Side-chain replacements in an antibody Fv against a Gemella glutaredoxin domain

The starting design is an antibody Fv that sits across a helical stretch and neighbouring loops of its target, a glutaredoxin domain-containing protein from Gemella. All structures and binding effects here come from computation, not measurement.

Target: MEYILYFAETCPDTAPFKEKLAELGITYKEVEVMSSLKNFKEFLFVRDTYTQFEGIRGNMKIGIPCLVISESECILELSELTKLK

Starting design: VH: EVQLVQSGAEVKKPGSSVKVSCKASGGIFRLMDISWVRQAPGQGLEWMGGIIIIIDTRNYAQKFQGRVTITADESTSTAYMELSSLRSEDTAVYYCARLPDGAVYFASWGQGTLVTVSS VL: NFMLTQPHSVSESPGKTVTISCTRSSGDISKKYTYWYQQRPGSAPTTVIYRHTNRPSGVPDRFSGSIDSSSNSASLTISGLKTEDEADYYCQSYHVLTPEFVFGGGTKLTVL

Predicted starting complex, target first:
């Protein structure tokens, strides 16, 4: 299953997140959430599906970058990427 | 408050097609996400597909791919579901339902349209 | 590619409490939200729980949702049962990758 990265070019966390993924040799499909309404809506469905977003909705946070790694799991924190050995 | 009103019951022969309408009010139609869910007599709910109107994007459940077509007409604020190559097992109540923006659950439902497929 | 399994029927007396289970066949239920619908006879479904535990406006607080990671299941609990609670109940989740919506098979609640 191909991983999917939801991100925005304007988000300061994007570069460190992508750099870490490259360091780990992880490939992924890119979805830039601000580039089209289709990408934005796709991300909103992700936000309403995964429980990792519980502390994000309603708290003035977007929840990007977000790496979807399986039907059941996504990763929102840079420090959690090291789990992908 | 969004309201969804569907077309009336239909009786169809096997091999034909049916097109059910769903007229929306109480919101901005272009911003709606509309799905179709069916329920055979005495059976559970089954998602068929949906349309994200503003981006004109459709998704269909694998079971119905190739037989279902979902469209929307912004000028009449009406969504449509057409099911082709009807069989007796397609006899069901067909509901349209609306997702709130960014949500993956159905907050508003039409009243249902009974489609009976019989020879 | 997961299924949601519910008991076919449950029954309980007025004033008592009933719990309707919804077991997820694959993937961790604690990682993805579950939604619940009530469908009274002859009527369209209505939402009673969203995102595991939240009630829409107008849904009585005697309706509650929970999850149990050890059984990989969600539950709808209805306390203080009333005869108007007699209905079919469906759980639902979302497949992100396909994409599609997945319903449980439904549970008929009888209030005796």
């Amino acid at each position: 299953m191909e991983y999917i990265l939801y991100f925005a070019e304007t988000c300061p966390d994007t570069a460190p997140f992508k750099e870490k993924l490259a360091e780990l040799g992880i490939t992924y499909k890119e979805v830039e959430v601000m580039s089209s309404l289709k990408n934005f809506k796709e991300f909103l469905f992700v936000r309403d599906t995964y429980t990792q977003f519980e502390g994000i909705r309603g708290n003035m946070k977007i929840g990007i970058p977000c790496l979807v790694i399986s039907e059941s799991e996504c990763i929102l924190e840079l420090s959690e990427l090291t789990k992908l050995k | 408050e969004v309201q969804l009103v569907q077309s009336g019951a239909e009786v169809k022969k096997p091999g034909s097609s049916v097109k059910v309408s769903c007229k929306a009010s109480g919101g901005i139609f272009r911003l709606m996400d509309i799905s179709w869910v069916r329920q055979a007599p005495g059976q559970g709910l089954e998602w068929m597909g949906g349309i994200i109107i503003i981006i004109d994007t459709r998704n269909y459940a694998q079971k119905f791919q190739g037989r279902v077509t979902i469209t929307a007409d912004e000028s009449t604020s009406t969504a449509y579901m057409e099911l082709s190559s009807l069989r007796s097992e397609d006899t069901a109540v067909y509901y349209c339902a609306r997702l709130p923006d960014g949500a993956v659950y159905f907050a508003s439902w039409g009243q249902g349209t009974l489609v009976t497929v019989s020879s | 590619n997961f299924m949601l399994t519910q008991p076919h029927s449950v029954s309980e007396s007025p004033g008592k409490t009933v719990t309707i289970s919804c077991t997820r066949s694959s993937g961790d239920i604690s990682k993805k939200y579950t939604y619940w619908y009530q469908q009274r006879p002859g009527s369209a479904p209505t939402t009673v729980i969203y995102r595991h535990t939240n009630r829409p406006s107008g849904v009585p607080d005697r309706f509650s949702g929970s999850i149990d990671s050890s059984s990989n299941s969600a539950s709808l609990t209805i306390s203080g049962l009333k005869t108007e609670d007699e209905a079919d109940y469906y759980c639902q989740s979302y497949h992100v990758l396909t994409p599609e919506f997945v319903f449980g098979g439904g549970t008929k609640l009888t209030v005796l």

Binder residues are marked HC (heavy chain) or LC (light chain), and unmarked residues are the target's. Numbering is sequential along each chain, not by an antibody scheme.

HC Asp33 and HC Asp101 form salt bridges with Lys41, while isoleucines in HC CDR2 cover Leu37, Lys38 and Phe45. HC Val104 and LC Tyr94 also rest against Phe45. LC Tyr33 lies along Thr49 to Thr51 and hydrogen-bonds to Glu54 and Arg57, and LC CDR1 and CDR3 both reach Glu71.

With LC Y94S, predicted binding comes out weaker than for the starting design, which remains the current lead. The tyrosine lies against Phe45 and Thr49, whereas serine hardly reaches either. LC Val96 and LC Pro99 move onto Phe45, but apparently cannot make up for the broad aromatic surface.

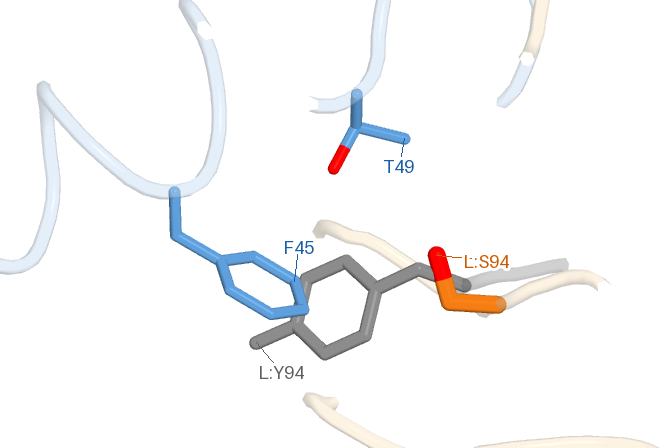
LC Y94S beside Phe45 and Thr49, with the old side chain gray, the new one orange and target residues blue. Dashes in these pictures mark polar contacts in a single prediction; a bond that most other predictions lack is treated as absent in the text.

Incorporating HC D101E is predicted to leave affinity about the same, so the lead stands. Both acids form the salt bridge with Lys41, and the flexible lysine presumably accommodates the extra methylene.

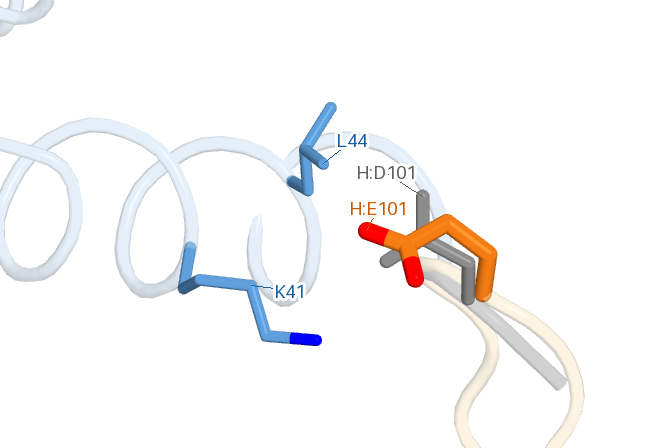
HC D101E with target Lys41 and Leu44.

For LC K32L with LC P99K, the computed change in binding is an increase, and this design becomes the current lead. Leucine gives up the old lysine's salt bridge and hydrogen bond to Glu71 but still lies against Tyr50 and Ser72, while LC Arg24 and LC Ser26 take up Glu71. LC Lys99 pairs with Glu42, where proline had no lasting contact. Either the nonpolar packing or the new charge pair could be responsible.

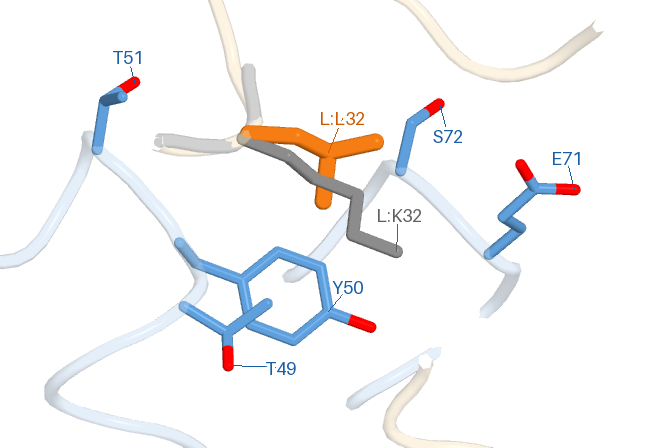
LC K32L with target Thr49, Tyr50, Glu71 and Ser72.

The modelled outcome of HC G102D is no real change in binding, and the lead is kept. Glycine and aspartate both only graze Asp48. Elsewhere, HC Ile52 and HC Leu99 settle onto Phe45, while the HC Asp101 salt bridge to Lys41 and hydrogen bonds to Asp48 disappear. These shifts may roughly cancel.

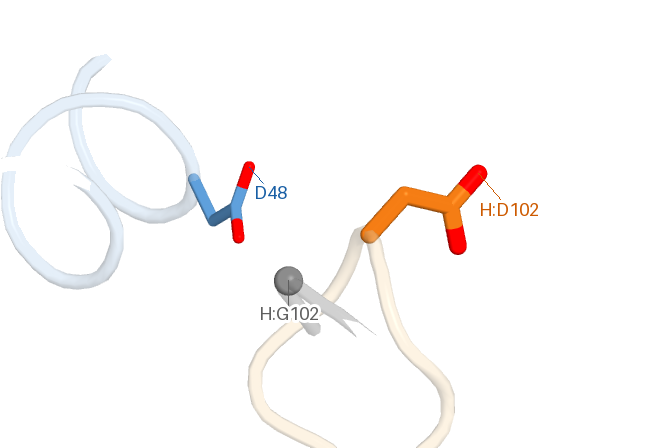
HC G102D near target Asp48, with the old binder overlaid on the new pose.

Computed against the current lead, HC L99I is negative for binding and is dropped. Leucine brushes Phe45, and isoleucine has no consistent contact. Branching nearer the backbone may suit the loop less well, but so small a contact change explains little.

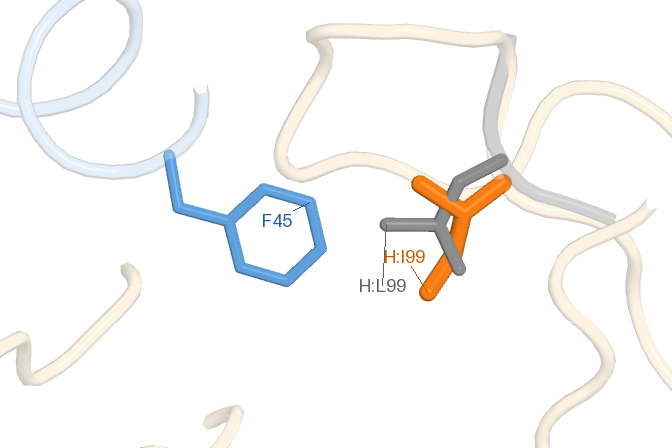
HC L99I beside target Phe45.

With HC R58A, P100A and G102D together, predicted binding comes out stronger than for the current lead, and all three are carried forward. The first two positions make no lasting target contact before or after, and the aspartate only skims Asp48. HC Ile52 and HC Leu99 again close onto Phase45 as HC Asp101 loses Lys41. Since HC G102D alone is neutral, the gain probably needs at least one of the alanines, perhaps acting through loop shape.

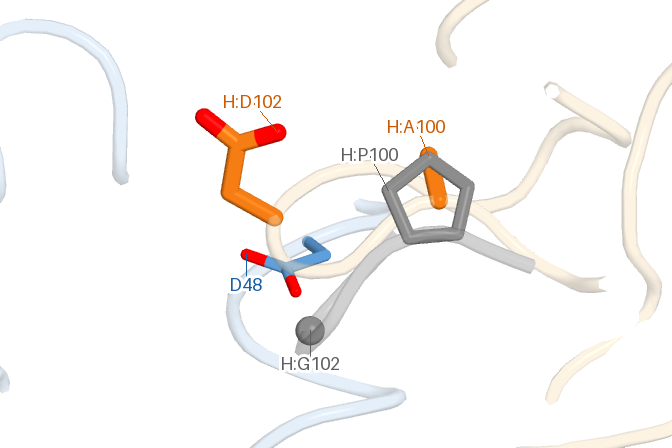
HC G102D and P100A near target Asp48, with the old binder overlaid on the new pose.

Incorporating LC D28A is not expected to alter affinity appreciably, and the aspartate stays. This position hydrogen-bonds to Ser72 through its backbone, which alanine does too.

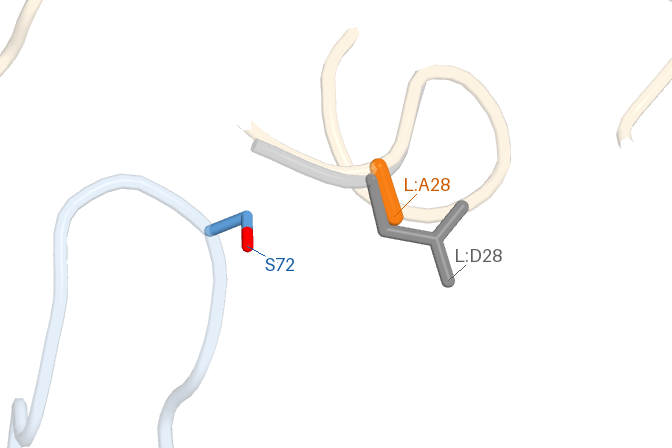
LC D28A beside target Ser72.

For HC A103K with LC D28Y and LC F101I, the predicted change in binding is a decrease, so none is kept. The tyrosine adds packing against Ser72 and Glu73, but the lysine and isoleucine lose their predecessors' faint contacts with Asp48 and Phe45, respectively. HC Asp33 also loses its salt bridge to Lys41, and HC Ile52 leaves Lys41 and Phe45. That loosening may outweigh the added packing, though no single replacement can be blamed.

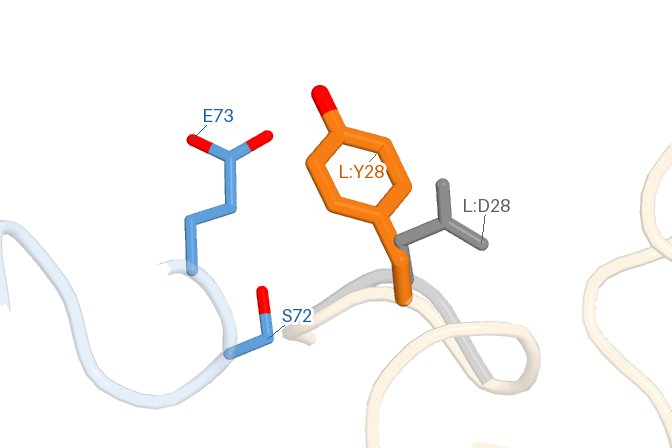
LC D28Y with target Ser72 and Glu73.

The computed outcome of HC A58T is essentially unchanged binding, leaving the lead in place. Neither residue engages the target, which suggests room for either small side chain.

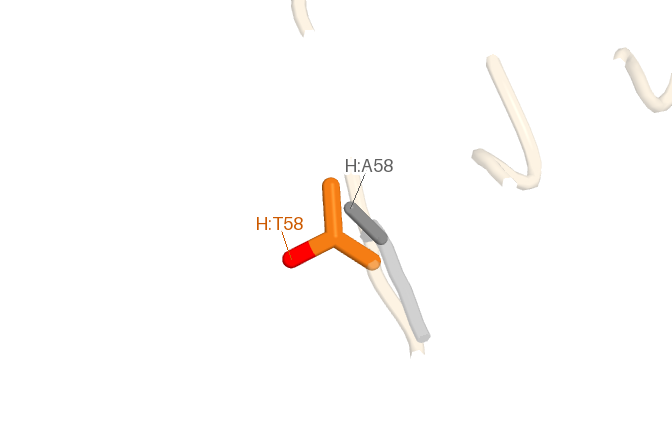
HC A58T, with no target residue near enough to draw.

Modelled against the current lead, LC H52N is positive for binding and is carried forward. Histidine and asparagine alike only brush Thr51. LC Lys31 gains a backbone hydrogen bond to Thr51 and LC Leu97 reaches Ser70, but LC Tyr33 loses its backbone bond to Thr49, and some packing on Thr49 and Glu71 goes too. These exchanges do not clearly explain the gain.

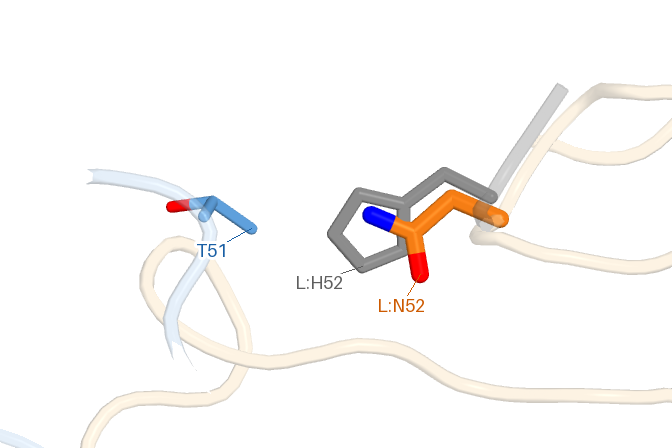
LC H52N beside target Thr51.

With LC L32H, Y33I and R51D, predicted binding comes out far weaker than for the current lead, which is retained. Histidine adds hydrogen bonds to Glu71 and Ser72, and aspartate removes a positive charge near Arg57 without making a contact of its own. Isoleucine, however, touches only Thr49, whereas the tyrosine also spans Asp48 and Thr51 and hydrogen-bonds to Glu54 and Arg57. Losing that ring and hydroxyl is a plausible cause, although it is not tested alone.

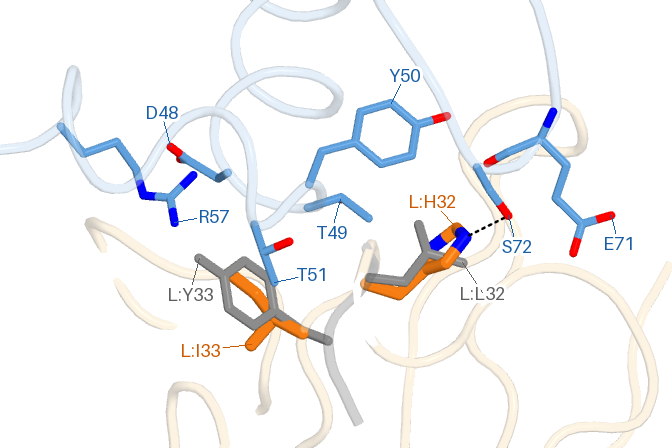
LC Y33I and L32H with target Asp48 to Thr51, Arg57, Glu71 and Ser72.

Incorporating HC I55Q and A103R is predicted to reduce affinity, and both are set aside. Glutamine keeps the packing on Leu37 and Lys38 and adds a hydrogen bond to the Leu37 backbone. Arginine forms a salt bridge with Asp48, which alanine only grazes, and lies against Leu44 and Phe45. Meanwhile HC Val104 loses Phase45. Crowding, or the cost of removing water from polar groups, may outweigh the new contacts.

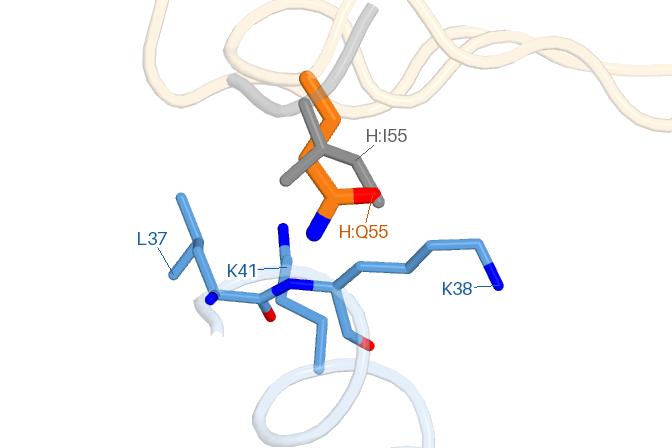
HC I55Q with target Leu37, Lys38 and Lys41.

For HC I55V with LC H95N, the computed change in binding is negligible, so the lead holds. Valine covers Leu37 and Lys38 as isoleucine does. Asparagine loses the histidine's hydrogen bond and packing with Glu71, perhaps at little cost because LC CDR1 also holds that glutamate.

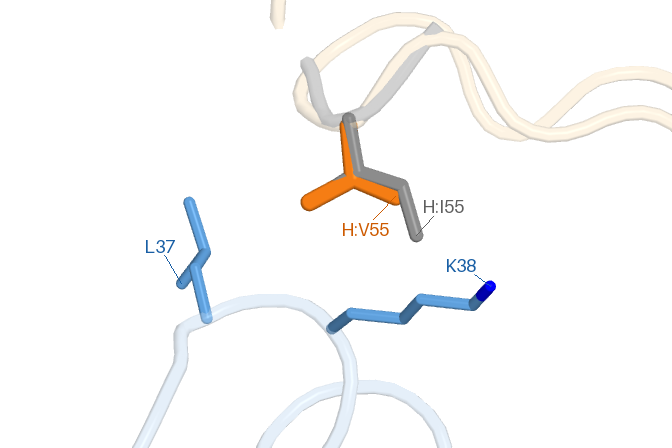
HC I55V with target Leu37 and Lys38.

The predicted outcome of LC L32V is no real change in binding, and leucine stays. Both side chains nestle against Thr49, Tyr50 and Ser72, so the smaller aliphatic residue seems sufficient.

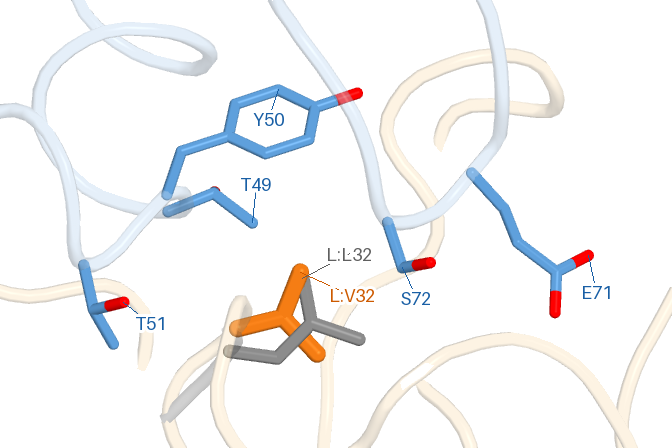
LC L32V with target Thr49, Tyr50, Glu71 and Ser72.

Computed against the current lead, HC I55T is flat for binding and is not adopted. Threonine preserves the contacts with Leu37 and Lys38. Like isoleucine and valine it is beta-branched, and that shape may be enough here despite the hydroxyl.

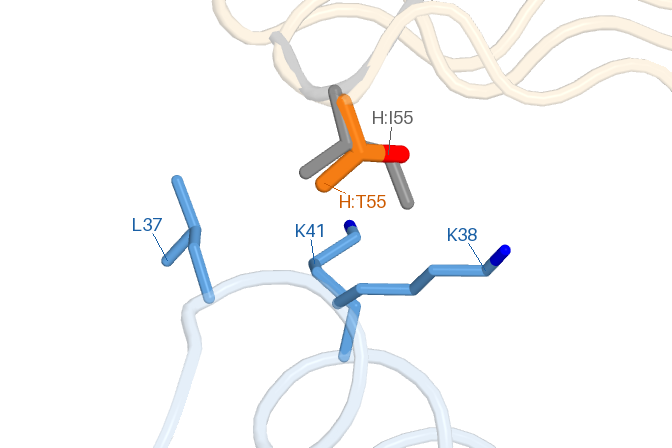
HC I55T with target Leu37, Lys38 and Lys41.

With HC D102N, LC L32Y and LC Y94G, modelled binding comes out far weaker, and the lead is unchanged. This design cannot be placed reliably on the target, so its contacts are unknown. Glycine removes the ring that meets Phase45, echoing the earlier serine, and tyrosine may crowd the leucine's site by Tyr50. The asparagine replaces a residue that only skims Asp48, but the three effects cannot be separated.

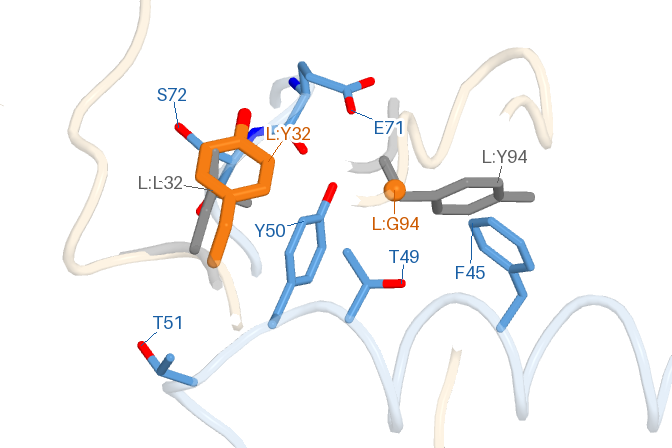
LC L32Y and Y94G with target Phe45, Thr49, Tyr50, Glu71 and Ser72.

Incorporating LC L32P is expected to reduce affinity sharply, so leucine is retained. Proline keeps Ser72 but loses Thr49 and Tyr50, and contacts to Glu71 from LC Arg24, LC Gly27 and LC Leu97 fall away. Its constrained backbone, lacking an amide hydrogen, probably reshapes LC CDR1 in a way that the similarly sized valine does not.

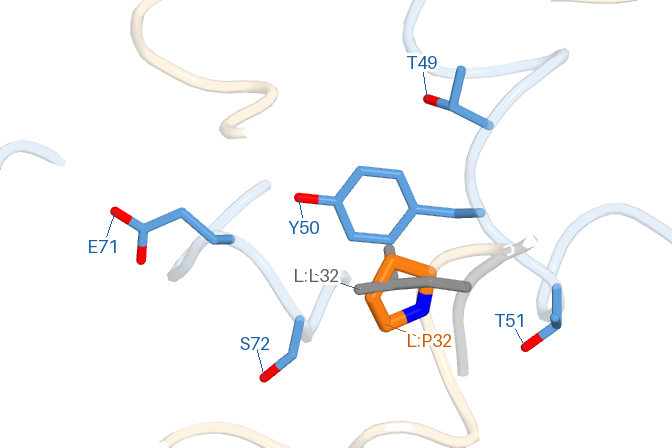
LC L32P with target Thr49, Tyr50, Glu71 and Ser72.

The best design overall carries HC R58A, P100A and G102D with LC K32L, H52N and P99K. It is predicted to bind far better than the start, and its interface is modelled with confidence.

Final design: VH: EVQLVQSGAEVKKPGSSVKVSCKASGGIFRLMDISWVRQAPGQGLEWMGGIIIIIDTANYAQKFQGRVTITADESTSTAYMELSSLRSEDTAVYYCARLADDAVYFASWGQGTLVTVSS VL: NFMLTQPHSVSESPGKTVTISCTRSSGDISKLYTYWYQQRPGSAPTTVIYRNTNRPSGVPDRFSGSIDSSSNSASLTISGLKTEDEADYYCQSYHVLTKEFVFGGGTKLTVL

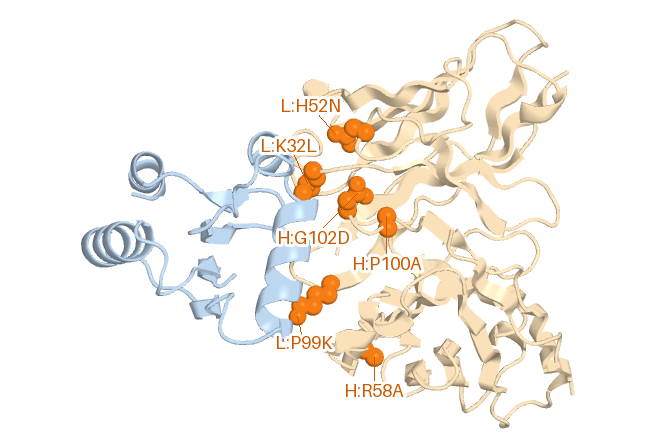
The final complex, with the target pale blue, the binder pale orange and side chains that differ from the start as orange spheres.

The predictions favor nonpolar cover over the target's Phe45, Thr49 and Tyr50, supplied by HC Ile52, HC Leu99, HC Val104, LC Leu32, LC Tyr94 and LC Val96. Single replacements support tyrosine over serine at LC 94, leucine over isoleucine at HC 99, and leucine or valine at LC 32. Tyrosine at LC 33, reaching Glu54 and Arg57, also looks important, though that evidence comes from a combined design. Asparagine is favored over histidine at LC 52 for unclear reasons.

Around this patch, the favored design matches the target's charges: HC Asp33 with Lys41, LC Lys99 with Glu42, LC Arg24 with Glu71 and LC Lys31 with Glu73. There is latitude for beta-branched residues at HC 55, small ones at HC 58 and alanine at LC 28. The predictions argue against proline at LC 32, against stripping the rings from LC 33 or LC 94 and, more tentatively, against long basic side chains at HC 103, even where they add a salt bridge.